User: The target is a carrier domain-containing protein from Bacteroidota.

Target sequence: MNITDFIKKIEEEFEDIQPNSLSLNDILEDKFTWDSINALIFLAHVNVEYDVEITADELIKSVTVNDLFVLVESKYQKTE

Starting nanobody, numbered sequentially: QLQLVESGGGLVQAGGSMRLSCAASGTDYVLLWGWHRQAPGKQRELVAKIARRATKYDDSVKGRFTISRDNTKNTVYLQMNSLKVEDTAVYYCAAMGVRRGYRDYWGQGTQVTVSS

Modelled complex:
């Protein structure tokens, strides 16, 4: 799992995010409208894409894009 | 909060195609749809799942099956092509809604039988 592909897949999943607009140090609340639906879309996305389950509490603790990557990577099992 | 109704199952010859549908009624938003199947004497297994756009398939069906969703109809589809006798199973749709605490909802299943 690499950060470039992680970011690309997020940009593809969310309508409001322009391609090539996210970087590791971006503050999530500046880039996402974190309403209840967008948070839930992210949880479903990582479930499908990576077979990872994260909780709403874990997501809320994430401040930057890198925080999300580290969270998901920490639970990711390389099962290709 | 969700009721799932499958349709589209039946008998088909090997090499044939079939499309399954599953419609949800209720007030809960569907985050993730899944299709599962259970062959005689086997455990229920995941066939495919779909989030908003991301999809994932079991290796045994990649290239033959396609999952899709239509949010205006609150419906998930499974297009099954190049069917094999080994695809014979009861197919179940599943939905993950969102509430405090995680819940899965299941349909009652539809039989798919592939004859040689």
């Amino acid at each position: 799992m690499n950060i470039t592909d992680f970011i690309k897949k997020i940009e593809e999943e969310f309508e409001d995010i322009q391609p090539n607009s996210l970087s590791l140090n971006d503050i999530l609340e500046d880039k996402f409208t974190w309403d209840s639906i967008n948070a839930l879309i992210f949880l479903a996305h990582v479930n499908v894409e990576y077979d990872v389950e994260i909780t709403a509490d874990e997501l809320i603790k994430s401040v930057t894009v890198n925080d999300l990557f580290v969270l998901v990577e920490s639970k990711y099992q390389k099962t290709e | 909060q969700l009721q799932l109704v499958e349709s589209g199952g039946g008998l088909v010859q090997a090499g044939g195609s079939m499309r399954l549908s599953c419609a949800a009624s209720g007030t809960d938003y569907v985050l993730l749809w899944g299709w599962h199947r259970q062959a005689p004497g086997k455990q229920r297994e995941l066939v495919a799942k779909i989030a908003r756009r991301a999809t994932k398939y079991d290796d045994s069906v990649k290239g033959r099956f396609t999952i899709s969703r239509d949010n205006t109809k609150n419906t998930v589809y499974l297009q099954m092509n190049s069917l094999k006798v080994e695809d014979t199973a009861v197919y179940y749709c599943a939905a993950m809604g969102v509430r405090r605490g995680y819940r899965d909802y299941w349909g009652q299943g539809t039989q798919v039988t592939v004859s040689s």

Advisor: Every structure here, and every verdict on binding, is computed rather than measured.

User: The first variant makes the binder replacements A54S and R100S. In CDR2, A54 touches target V48 and hydrogen-bonds through its backbone to target E13; R100 in CDR3 has no steady contact. Does the modelled complex tighten or loosen?

Advisor: It loosens, and no reliable pose emerges. Serine may suit the nonpolar contact poorly, though either replacement could be responsible.

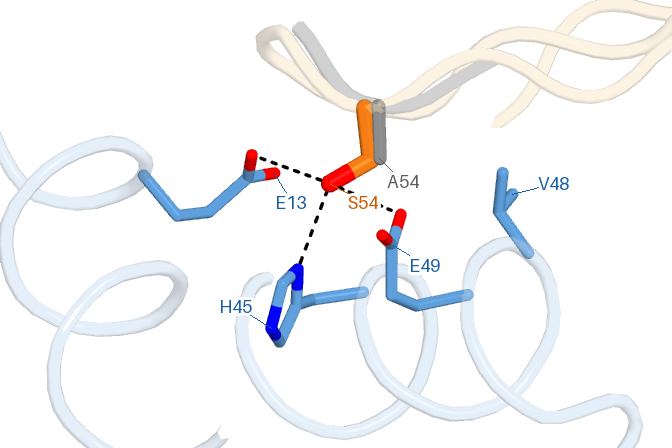
A54S near target E13, H45, V48 and E49, with the old side chain gray, the new orange and target residues blue. Each close-up shows one of several predicted models, with close polar atoms joined by dashes; the discussion ignores those that don't recur across predictions.

User: Next come K56R and D104S. Binder K56 rests on target V48, while binder D104 has no stable partner. True or false: predicted binding falls below that of the incumbent, the best design so far.

Advisor: False; it is about equal, so the starting design stays. R56 keeps target V48 and adds target D51 and a hydrogen bond to the target's E49 backbone. Elsewhere, binder Y102 gains target L40 and binder M96 loses target A44.

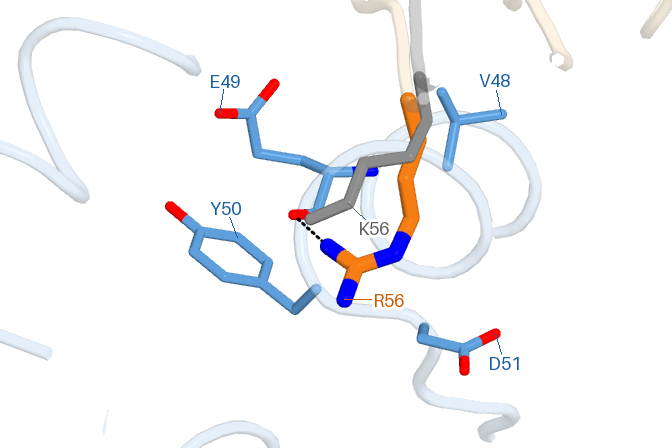
K56R beside target V48, E49, Y50 and D51.

User: If we swap in A54K alone, at the contact with target E13 and V48, does the predicted hold change?

Advisor: Yes, it weakens greatly, leaving no dependable pose. Lysine is probably too large for this spot.

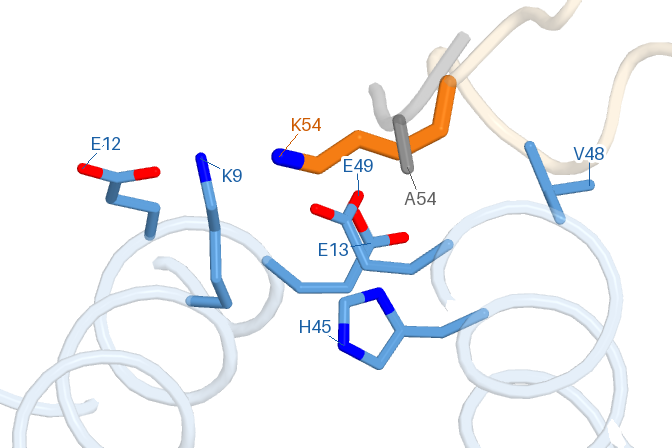
A54K near target E13, H45, V48 and E49.

User: Judge R52L with K56R. Binder R52 hydrogen-bonds to target E13, forms a salt bridge with target E15 and touches target I41; K56 meets target V48. Does predicted binding drop?

Advisor: No, it climbs sharply, making this the incumbent. L52 gives up the salt bridge but keeps target I41 and the backbone bond to E13. R56 reaches target V48, E49, D51 and E80. Since K56R did little alongside D104S, leucine against nonpolar I41 may matter more, but no variant isolates it.

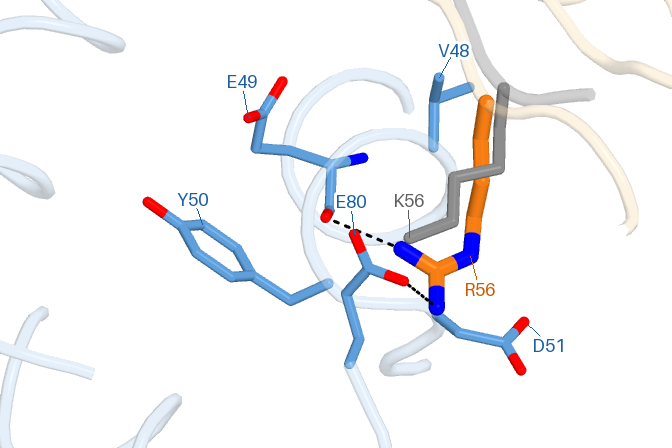
K56R among target V48, E49, D51 and E80.

User: R56K alters that same arginine, and V98A shortens a CDR3 residue lying on target L40. Is the modelled complex tighter or looser?

Advisor: Looser. K56 makes only a salt bridge to target D51, and A98 scarcely reaches target L40. Lost packing at either site could explain it.

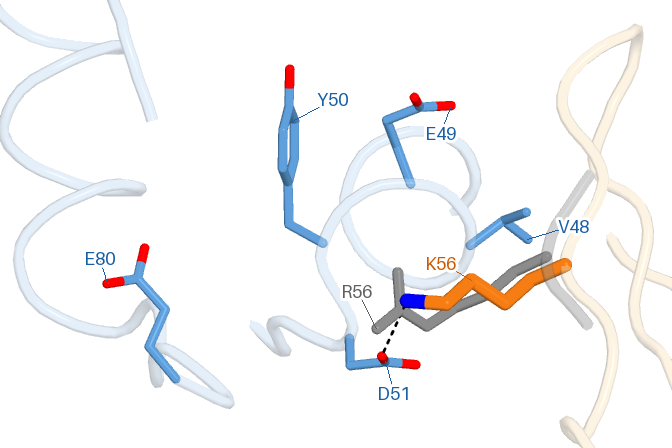
R56K among target V48, E49, D51 and E80.

User: Now K49I with R53Y, both in CDR2. K49 hydrogen-bonds to target N47, lies against target V48 and pairs with target D51's charge; R53 engages target E13 and E15. True or false: predicted binding is weaker than the incumbent's.

Advisor: True, much weaker, with no credible pose. Both replacements remove a positive charge facing an acidic residue, a plausible cause.

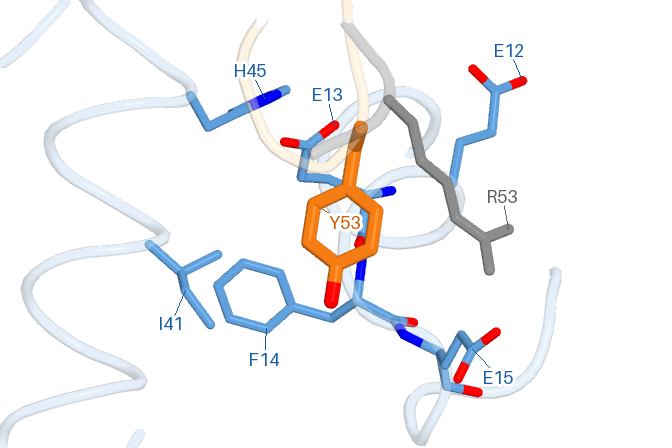
R53Y, laid onto the earlier pose, near target E12, E13 and E15.

User: Binder Y102 in CDR3 has no lasting target contact. With Y102Q, is the predicted hold any different?

Advisor: Yes, it is better, and this becomes the incumbent. Q102 has no steady contact either. Binder L31 gains target I37, but the contacts offer no direct explanation.

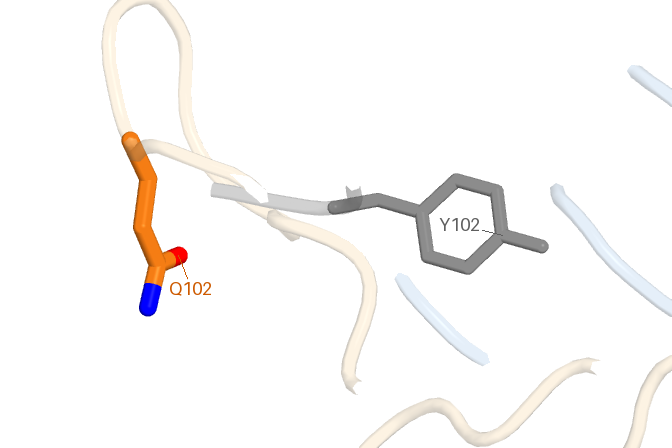
Y102Q, with the old binder laid onto the new pose and no target residue close enough to draw.

User: Judge T55N, at a CDR2 residue that only grazes target V48. Does computed binding drop?

Advisor: No, it holds steady, and the incumbent stays. N55 also just brushes V48, suggesting a peripheral position.

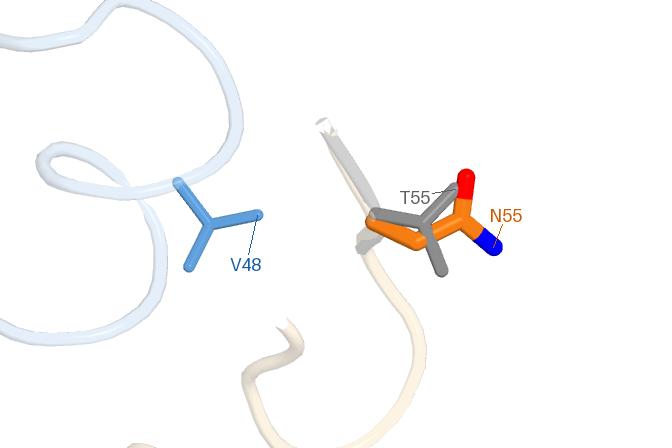
T55N beside target V48.

User: L52R and R56Y change the binder's contacts with target E13 and I41, and with target V48, E49 and D51, respectively. Do they tighten or loosen the modelled complex?

Advisor: They loosen it greatly. R52 keeps target E13 but loses I41, Y56 only skims target V48, and binder L31 shifts from target I37 to I41. Both replacements shed packing, so both may contribute.

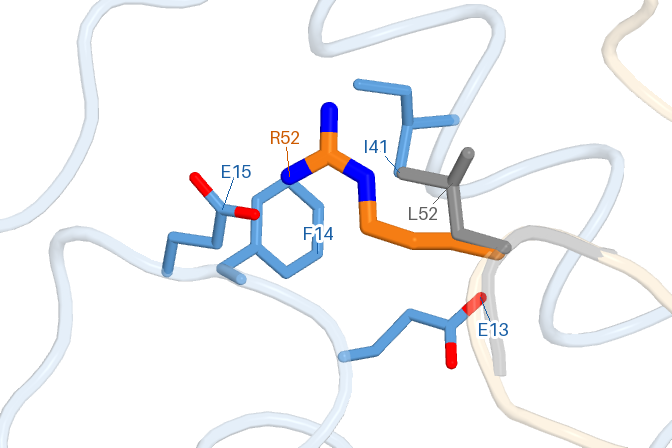
L52R near target E13, F14, E15 and I41.

User: Take K49W with R99I. Binder K49 holds target N47, V48 and D51, and binder R99 leans on target L40. True or false: predicted binding falls.

Advisor: True, steeply, and the binder cannot be placed with confidence. Tryptophan cannot reproduce lysine's salt bridge, a likely cost, though R99I may add to it.

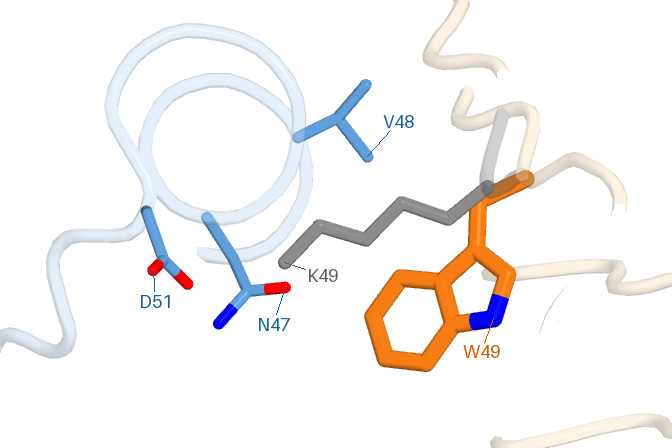
K49W beside target N47, V48 and D51.

User: Binder V98 now sits against target L40, L43 and A44. If we swap in V98W, does the modelled grip change?

Advisor: Yes, it is far weaker. W98 keeps target L40 and L43 but loses A44, and binder L31 leaves target I37. Tryptophan may be too bulky to settle into this patch.

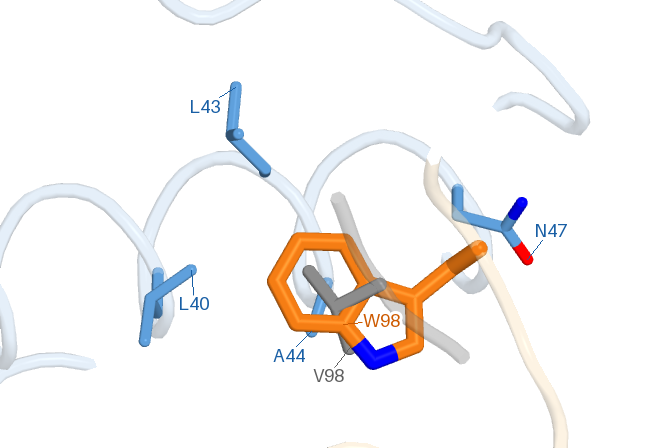
V98W against target L40, L43, A44 and N47.

User: Judge R53K with T55Y. Binder R53 hydrogen-bonds to target E12 and E13, while T55 hardly meets target V48. Does predicted binding drop?

Advisor: No, it stays level, and neither is kept. K53 loses target E12 but retains the backbone bond to E13, and Y55 remains marginal. Preserving the positive charge may be enough here.

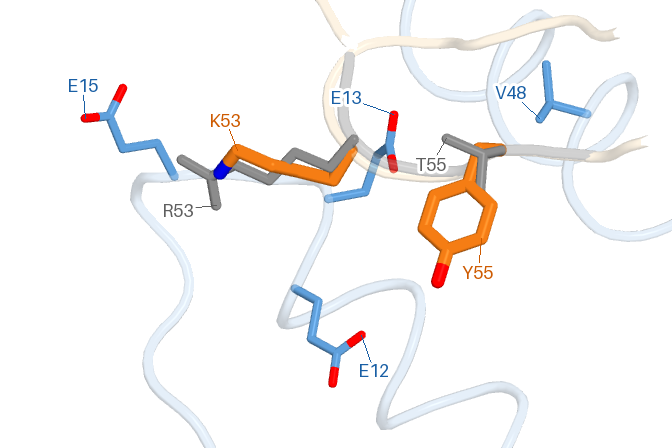
R53K and T55Y near target E12, E13, E15 and V48.

User: In CDR1, L31 touches target I37 and L40. Does L31D tighten or loosen the computed complex?

Advisor: Neither, so the incumbent stands. D31 keeps only target L40, which binder V98 loses, while binder R56 gains a salt bridge to target D51. The I37 contact appears dispensable.

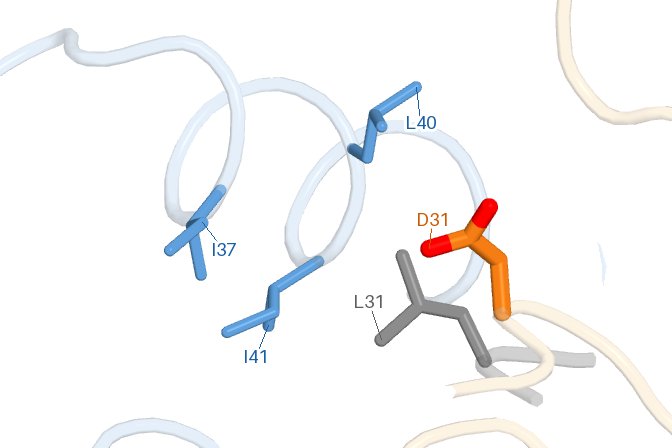
L31D near target I37, L40 and I41.

User: V98F replaces the valine on target L40, L43 and A44. True or false: this variant is expected to bind less well.

Advisor: False; it is predicted to bind about as well, and valine stays. F98 keeps those contacts and adds target N47. Binder L32, R56 and R99 also gain contacts, while binder L31 loses one. The patch seems to accommodate a ring smaller than tryptophan's without rewarding it.

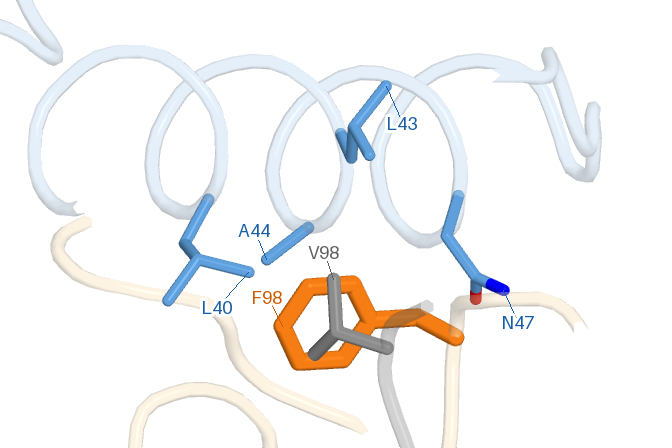
V98F against target L40, L43, A44 and N47.

User: If K49F alone replaces the lysine on target N47, V48 and D51, does the predicted hold differ?

Advisor: Yes, it falls sharply, with no trustworthy pose. This isolates position 49, and suggests that nonpolar bulk cannot substitute for lysine's hydrogen bonds and charge.

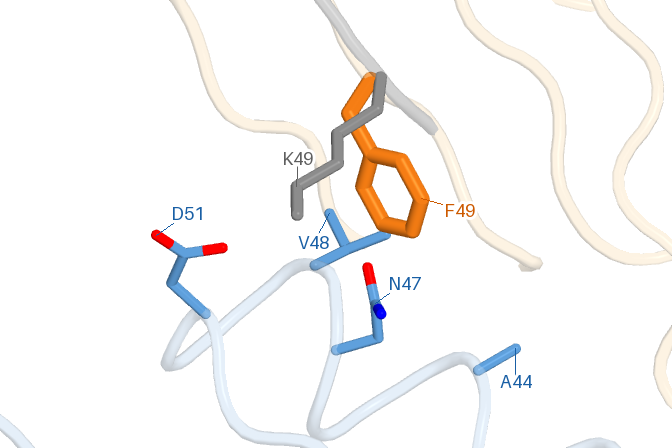
K49F, laid onto the earlier pose, near target A44, N47, V48 and D51.

User: Judge L52I with A54L. Both old residues bond through their backbones to target E13; L52 also touches target I41, and A54 target V48. Does predicted binding drop?

Advisor: Yes, heavily, and no convincing pose remains. Crowding at position 54 would fit the A54K result, although isoleucine's branching near the backbone could also disturb the loop.

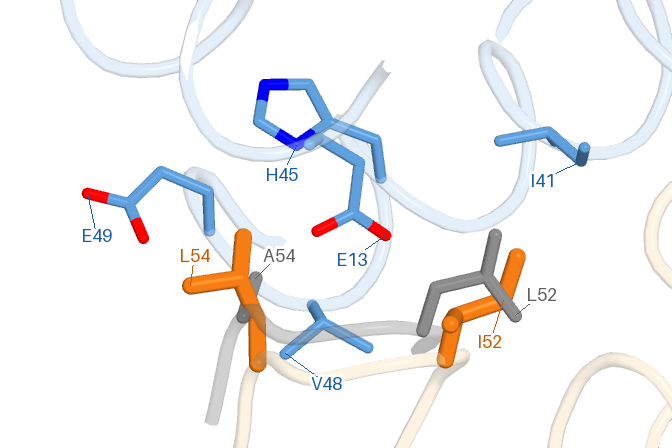
A54L and L52I near target E13, I41, H45, V48 and E49.

User: L31D comes with K49Y, changing the leucine on target I37 and L40 and the lysine on target N47, V48 and D51. Is the modelled complex tighter or looser?

Advisor: Far looser, without a reliable arrangement. L31D alone is tolerated, so losing the lysine is the likelier cause.

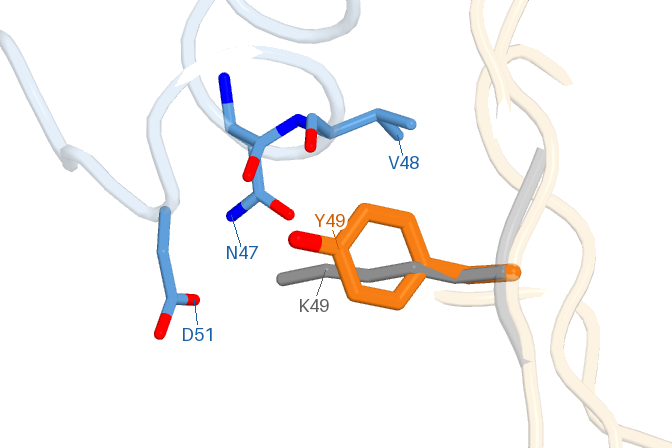
K49Y, laid onto the earlier pose, beside target N47, V48 and D51.

User: Consider R53E with V98N. Binder R53 bonds to target E12 and E13, and V98 covers target L40, L43 and A44. True or false: predicted binding trails the incumbent's.

Advisor: True, by a wide margin, and the pose is uncertain. Glutamate may be repelled by the acidic stretch, and asparagine may suit the nonpolar patch poorly; their effects cannot be separated.

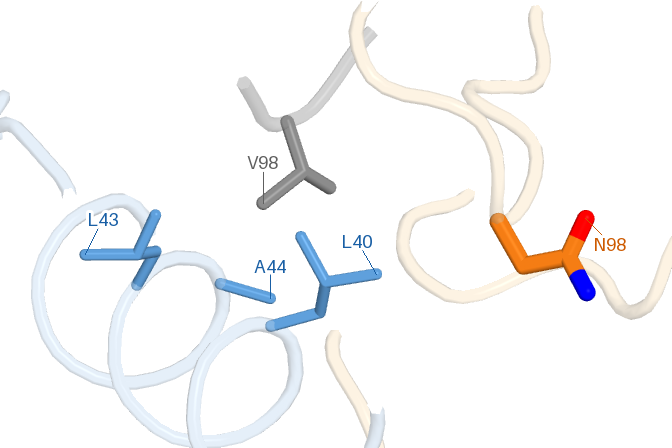
V98N, laid onto the earlier pose, near target L40, L43 and A44.

User: Which design is best overall?

Advisor: The incumbent carrying R52L, K56R and Y102Q. It is predicted to bind far better than the start, with moderate confidence in its interface.

Its sequence: QLQLVESGGGLVQAGGSMRLSCAASGTDYVLLWGWHRQAPGKQRELVAKIALRATRYDDSVKGRFTISRDNTKNTVYLQMNSLKVEDTAVYYCAAMGVRRGQRDYWGQGTQVTVSS

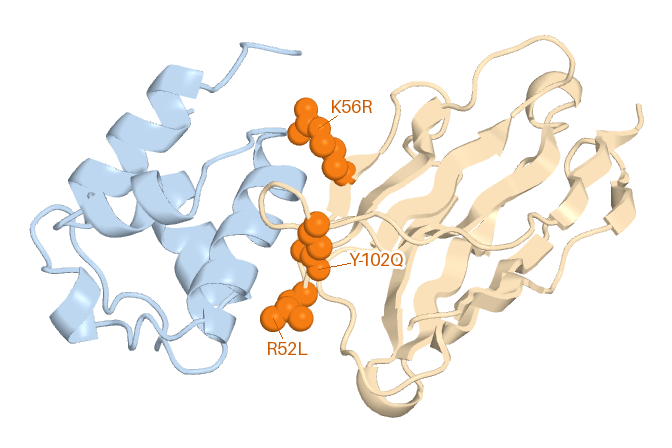
The final complex, with the target pale blue, the binder pale orange and side chains that differ from the start as orange spheres.

User: What does this target want from a binder?

Advisor: The predictions favor an interface carried mainly by CDR2. The clearest preferences are lysine at binder position 49, facing target N47 and D51, and a small alanine at 54, against target V48. The backbone of binder residues 52 to 54 holds target E13. Leucine at 52, on target I41, and arginine at 56, along target V48 to D51, are favored as a pair, while 53 accepts either arginine or lysine.

In CDR3, the predictions favor valine or phenylalanine at 98, over target L40, L43 and A44, and glutamine over tyrosine at 102, for unclear reasons. Binder positions 31 and 55 tolerate the replacements tried. The choices to avoid are nonpolar or aromatic residues at 49, larger side chains at 54 and tryptophan at 98, and, less certainly, a negative charge at 53 or a very small or polar residue at 98.